A serine on a helix of the target, the transcription regulator PadR N-terminal domain-containing protein from Bacteroidota, took hydrogen bonds from two residues of the starting nanobody. Near it lay a proline, an alanine and an isoleucine, with polar residues farther along the helix. All structures and effects described here are model predictions, and none was measured in an experiment.

Target sequence: MKNLGNLEETVLLLVMIMDEPYGYAIADEYMAQTGQQISISAIHTVLMRLEKKGLIETKMDGATESRGGRRKKVCIATPSGKAIIQSLKENRMKLWSQVQGL

Starting nanobody (VHH): EVQLVESGGGLVQAGGSLRLSCAASGFTYPPPVMDWYRQAPGKQRVVVASITRSGTPFYSNSVKGRFTISRDNAKNTVYLQMNSLKPEDTAVYYCAAFQFDDSGELNQYWGQGTQVTVSS

Numbering is sequential along each chain and follows no antibody scheme.

## Variant 1

Y29E, R53A and S103R together were predicted to strengthen binding. Binder positions 29 and 53 had no lasting target contact before or after, and Arg103 gave up the faint touch of Ser103 on target Lys2. Binder Phe98 gained packing on target Ser80, but the contacts offered little explanation for the gain. This variant became the working design.

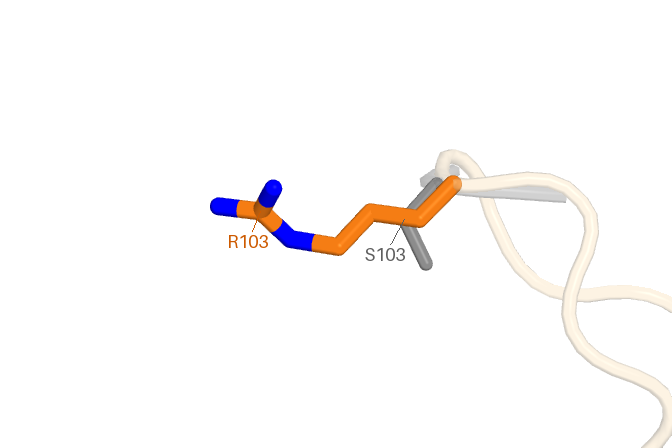
S103R, with the old side chain gray and the new one orange; target residues, blue in these close-ups, were too distant to draw. Each close-up shows one of several predicted models, with close polar atoms joined by dashes; the discussion ignores those that don't recur across predictions.

## Variant 2

The calculation strongly disfavored S54R, F98P and F100Y. Binder Arg54 formed a salt bridge with target Glu90, and Tyr100 added a hydrogen bond to the backbone of target Asn3. Pro98, however, lost the packing of Phe98 on target Leu55, Ser80 and Ile84, and binder Ser50 lost its hydrogen bonds to target Ser80. The central losses probably outweighed the peripheral gains.

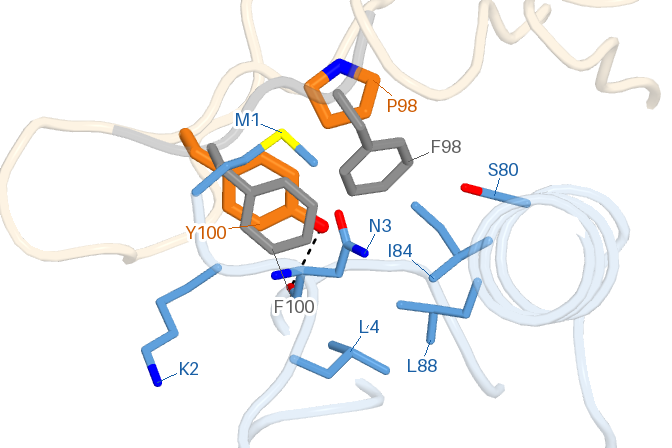
F100Y and F98P beside target Lys2, Asn3, Ser80 and Ile84.

## Variant 3

S50D, F100Y and D102N were predicted to destabilize the complex greatly. No reliable binding arrangement emerged. Asp50 may have buried a charge against target Pro79 and Ser80, while neutral Asn102 could not keep the salt bridge from Asp102 to target Lys2.

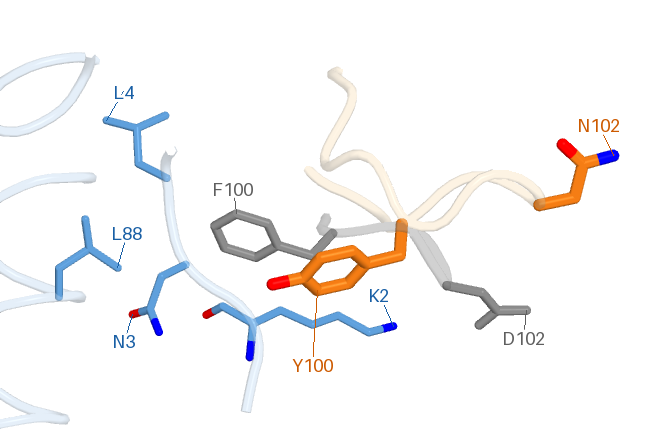
F100Y and D102N near target Lys2 and Asn3, overlaid on the earlier pose.

## Variant 4

S50L, F58Y and Y59L were predicted to weaken binding. Leu50 exchanged the hydrogen bonds to target Ser80 for packing on Ala83. Binder Phe58 had covered target Pro79, Lys82, Ala83 and Gln86, whereas Tyr58 reached only Pro79. Binder Thr52 and Thr56 also left target Gln86, suggesting a looser fit along the helix.

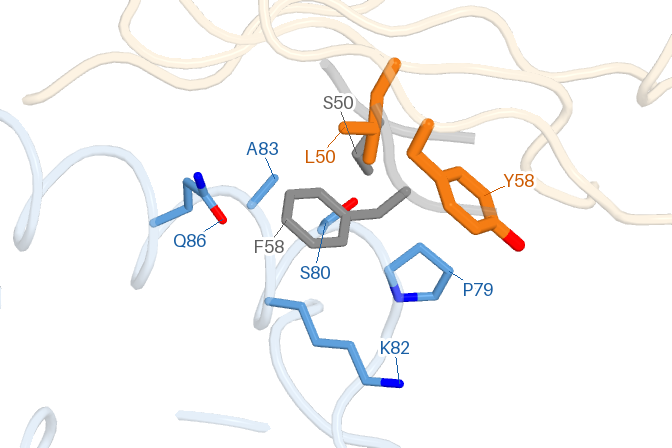
S50L and F58Y with target Pro79, Ser80, Lys82, Ala83 and Gln86.

## Variant 5

With S50L and Y59M, predicted binding stayed about level, and the working design was kept. Leu50 packed against target Pro79, Ser80 and Ala83, while Met59 made no lasting contact. Target Ser80 lost its hydrogen bonds from binder positions 35 and 50 but gained one from binder Tyr37. Leucine thus seemed tolerable here, pointing to F58Y or Y59L as the likelier cost in variant 4.

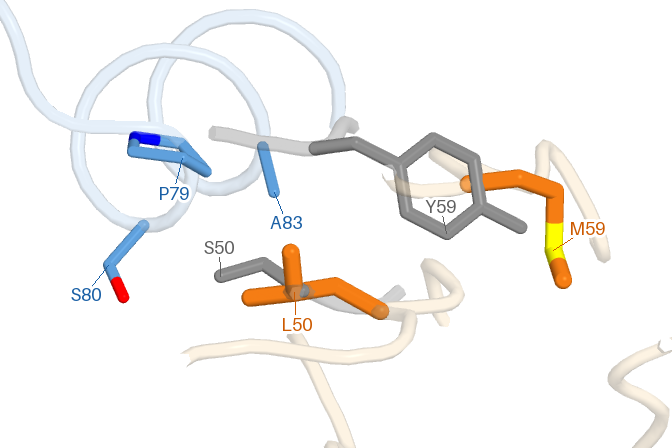
S50L and Y59M beside target Pro79, Ser80 and Ala83.

## Variant 6

S54G, F58Y and Y59F were disfavored by the calculation. Binder Tyr58 and Phe59 kept their predecessors' contacts, but Gly54 had no hydroxyl to offer target Glu90. That lost hydrogen bond was the most visible cause, although the new hydroxyl on Tyr58 may also have carried a cost.

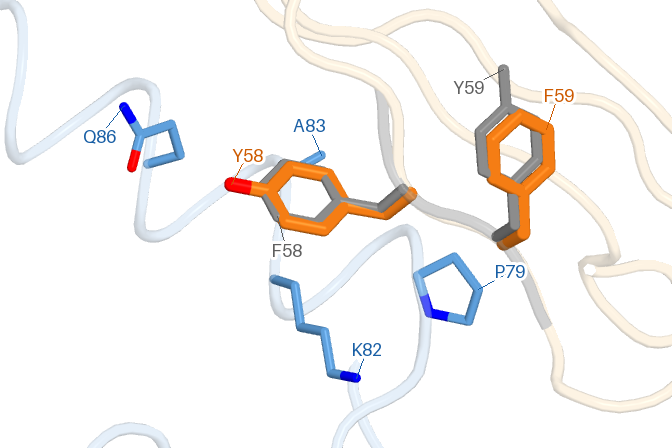
F58Y and Y59F with target Pro79, Lys82, Ala83 and Gln86.

## Variant 7

V33M, S50F and D101Y were predicted to weaken binding sharply, and the nanobody could not be placed with confidence. Binder Val33 had fitted against target Ala83 and Ile84, and Ser50 against target Pro79 and Ser80. Larger side chains plausibly crowded this close approach.

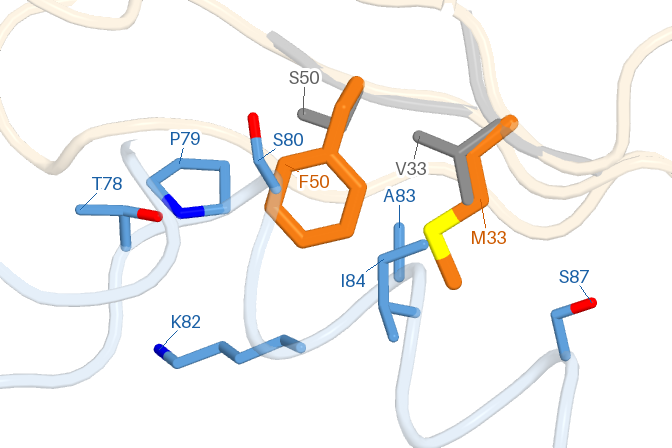
S50F and V33M on the earlier pose, near target Pro79, Ser80, Ala83 and Ile84.

## Variant 8

The calculation heavily disfavored P32M, S50Y and F100Y. Without a dependable pose, new contacts could not be read. An aromatic ring at binder position 50 again looked too large for the space beside target Pro79 and Ser80, though the other mutations may have contributed.

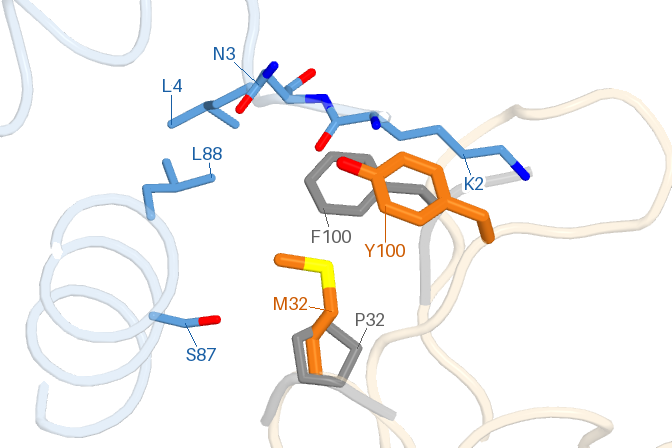
F100Y and P32M on the earlier pose, near target Lys2, Asn3 and Ser87.

## Variant 9

F98L and F100M were predicted to stabilize the complex. Both positions actually lost contact: Leu98 only grazed target Lys53, Leu55 and Ser80, and Met100 left target Lys2 and Asn3. Elsewhere, binder Pro32 settled on target Ile84, Val47 reached target Ser80, and Gln108 hydrogen-bonded to the backbone of target Lys53. Binder Ser50 kept only its bond to the backbone of target Ser80.

Replacing two rigid CDR3 rings may have let neighboring residues seat better, but neither mutation was tested alone. Both were carried forward into the working design.

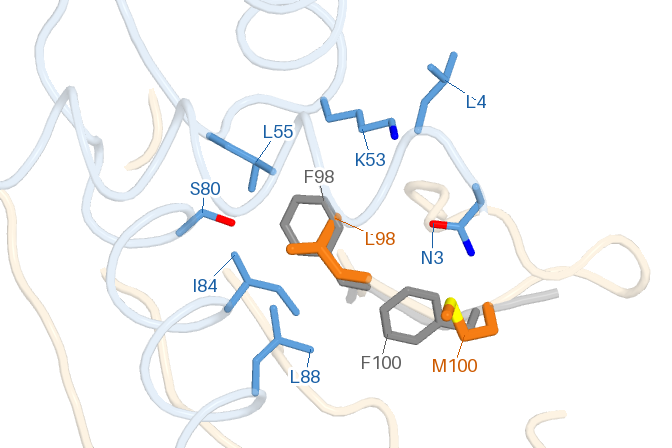
F98L and F100M with target Asn3, Lys53, Leu55, Ser80 and Ile84.

## Variant 10

V33N, S54M and L106P were predicted to weaken binding greatly. Asn33 traded nonpolar packing for hydrogen bonds to target Ser87 and the Ala83 backbone, and Met54 touched target Glu90 without bonding to it. Target Ile84 lost its packing from binder positions 32, 33 and 106. The new polar bonds apparently could not make up for uncovering this hydrophobic side chain.

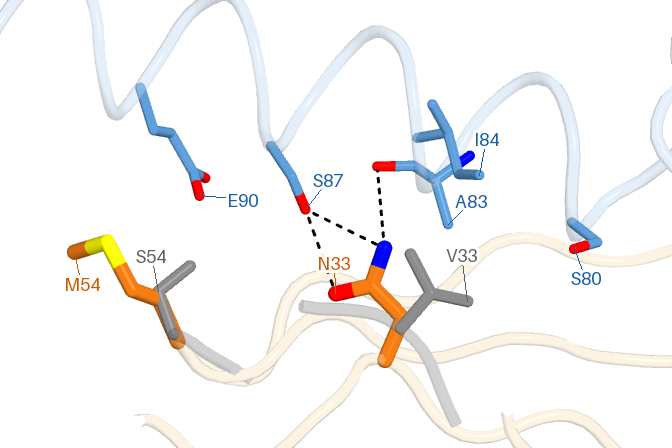
V33N and S54M beside target Ala83, Ile84, Ser87 and Glu90.

## Variant 11

Y59M with L106R was strongly disfavored by the calculation. Met59 still brushed target Pro79, but Arg106 left target Ile84 for Lys53 and Leu55. Binder Pro32 also lost target Ile84, and Gln108 lost target Lys53. Since Y59M had been tolerated in variant 5, the likelier cause was the arginine, which put a positive charge beside a lysine.

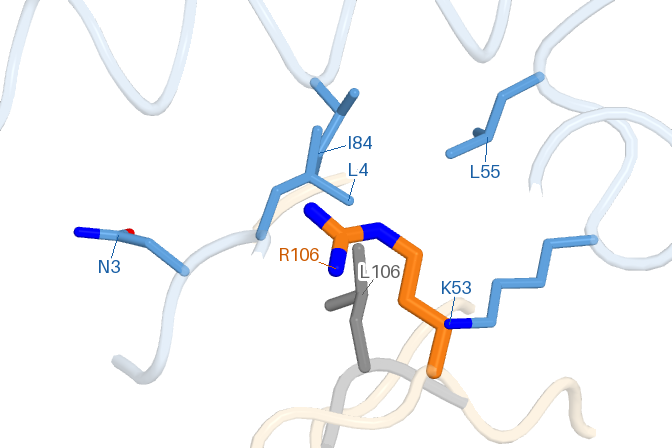
L106R among target Lys53, Leu55 and Ile84.

## Variant 12

D35R, T56S and F58N were predicted to destabilize the complex severely, leaving no trustworthy pose. Binder Asp35 had hydrogen-bonded to target Ser80, a role ill suited to the much longer, oppositely charged arginine. Small, polar Asn58 was also unlikely to cover the helix as the phenyl ring had.

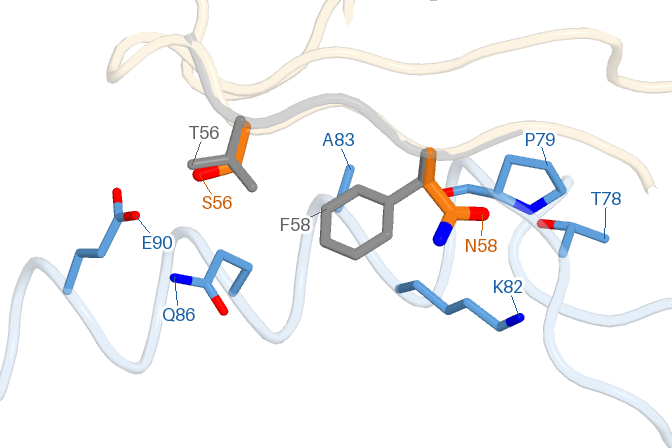
F58N and T56S on the earlier pose, near target Pro79, Lys82, Ala83 and Gln86.

## Variant 13

T52Q and Q108H were predicted to weaken binding by a wide margin. His108 preserved the contacts with target Lys53, and Gln52 added hydrogen bonds to target Ser87 and the Ala83 backbone. Yet binder Ser54 lost its bond to target Glu90, and Thr56 came off target Gln86. The longer glutamine may have displaced its CDR2 neighbors.

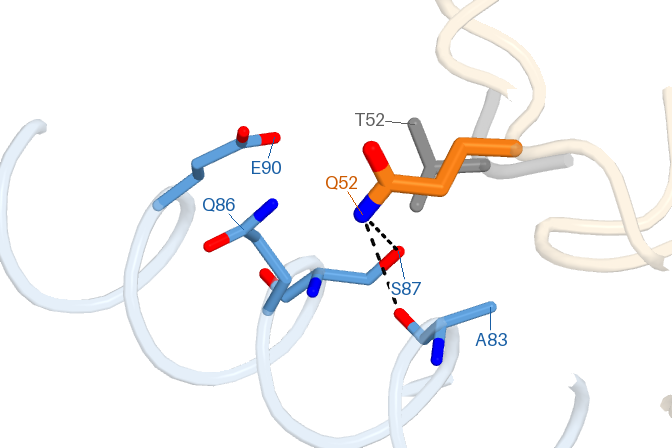
T52Q with target Ala83, Gln86, Ser87 and Glu90.

## Variant 14

The calculation was indifferent to T56I and R103S, and neither was kept. Ile56 rested on target Gln86 as threonine had, suggesting that this contact needed no hydroxyl. Binder position 103 stayed out of steady contact.

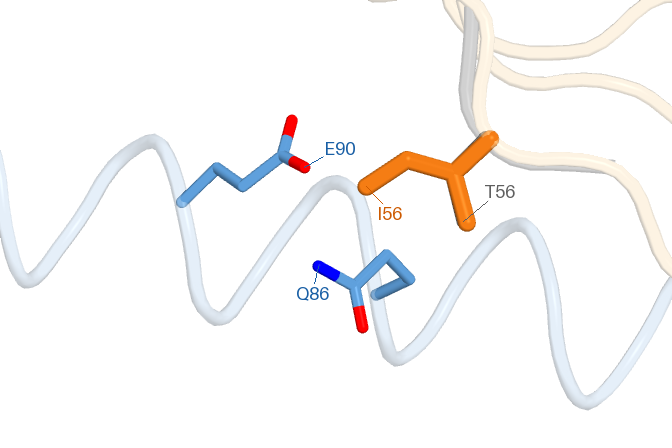
T56I beside target Gln86 and Glu90.

## Variant 15

F58Y and Q108E were predicted to destabilize the complex markedly. Tyr58 kept the ring's contacts, but Glu108 lost the hydrogen bond to the backbone of target Lys53, and binder Pro32 left target Ile84. Glutamate lacks the amide donor of glutamine, which could explain the missing bond. F58Y may have shared the cost, having appeared in two earlier disfavored variants.

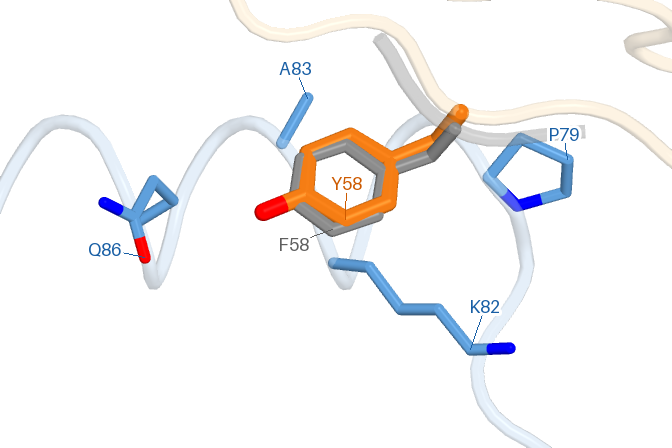
F58Y against target Pro79, Lys82, Ala83 and Gln86.

## Variant 16

P30N and T56I left predicted binding essentially unchanged, so the working design stood. Binder position 30 made no lasting contact with either side chain, and Ile56 again retained the packing on target Gln86.

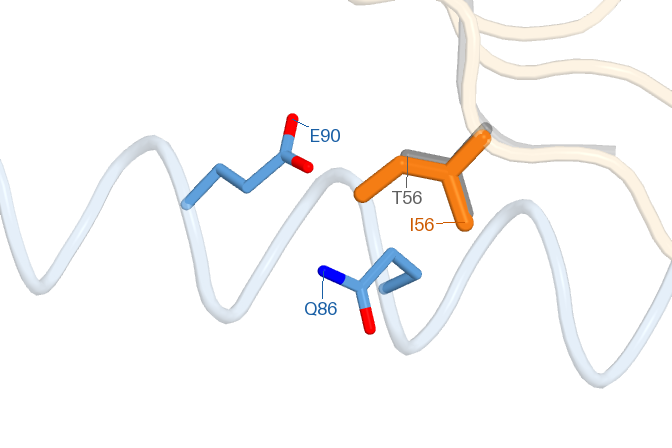
T56I with target Gln86 and Glu90.

## Variant 17

D35Y, F58V and L106V were heavily disfavored by the calculation, which found no convincing pose. The mutations replaced a hydrogen-bond partner of target Ser80 and shrank the side chains covering target Pro79 and Ile84. Their separate costs could not be resolved.

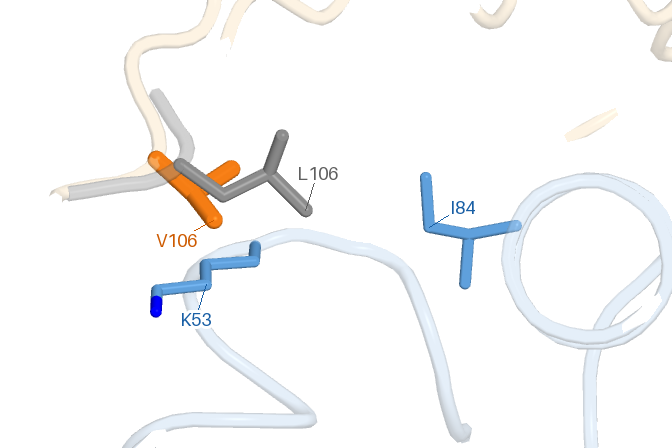
L106V on the earlier pose, near target Lys53 and Ile84.

## Variant 18

V33T, D35G and S54G were predicted to weaken binding drastically, and the nanobody's placement became uncertain. The glycines removed the side chains that had bonded to target Ser80 and Glu90. Thr33 would also have brought a hydroxyl toward nonpolar target Ala83 and Ile84.

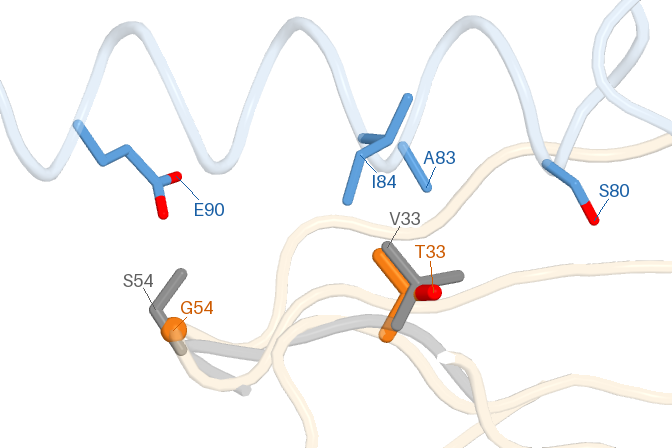
V33T and S54G on the earlier pose, near target Ser80, Ala83, Ile84 and Glu90.

## Variant 19

P32N, D35Y and S54M were predicted to destabilize the complex greatly. Asn32 still met target Ile84 and Tyr35 still bonded to target Ser80, while Met54 swapped its hydrogen bond for packing on target Glu90 and Lys94. The pose shifted, however, and binder Ser50 lost target Pro79 and Ser80. Accommodating the bulky tyrosine may have forced that movement.

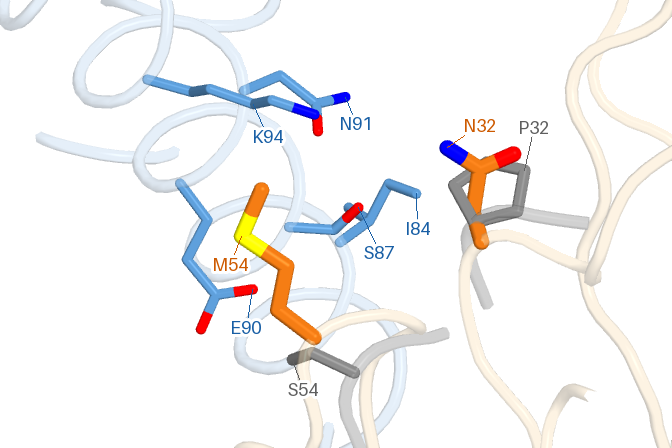
P32N and S54M with target Ile84, Glu90 and Lys94.

## The resulting design

Variant 9 was the best overall, carrying Y29E, R53A, F98L, F100M and S103R. The calculation strongly favored it over the start, with moderate confidence in its interface.

Final sequence: EVQLVESGGGLVQAGGSLRLSCAASGFTEPPPVMDWYRQAPGKQRVVVASITASGTPFYSNSVKGRFTISRDNAKNTVYLQMNSLKPEDTAVYYCAALQMDDRGELNQYWGQGTQVTVSS

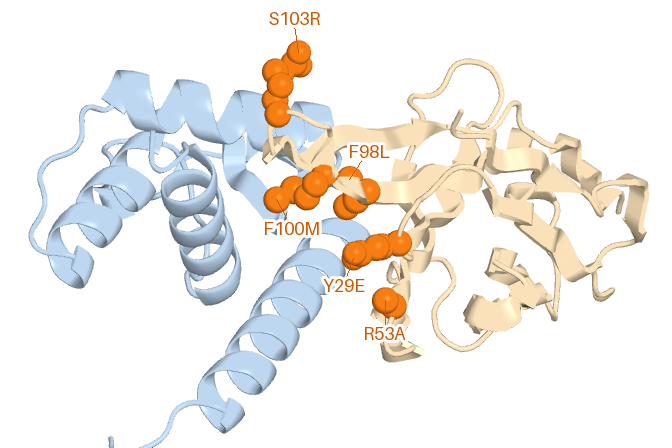
The final complex, with the target pale blue, the binder pale orange and side chains differing from the start as orange spheres.

## What the predictions favored

The predictions favored close, nonpolar cover of the target helix. Binder Pro32, Val33 and Leu106 surrounded target Ile84, Val47 lay on target Thr78 through Ser80, and Phe58 stretched from target Pro79 to Gln86. Short polar side chains supplied hydrogen bonds, from binder Asp35 and Ser50 to target Ser80 and from Ser54 to target Glu90, while the Gln108 amide reached the target's Lys53 backbone. On the binder, compact Thr52 suited the helix, position 56 accepted threonine or isoleucine, position 50 could tolerate leucine, and Leu98 with Met100 was preferred to two phenylalanines.

Because mutations came in groups, the cautions are inferences. The calculation disfavored variants with aromatics or aspartate at binder position 50, replacements of Asp35, Ser54, Phe58 or Gln108, proline at 98 or tyrosine at 100. It also disfavored those that uncovered target Ile84, even when they gained polar contacts elsewhere.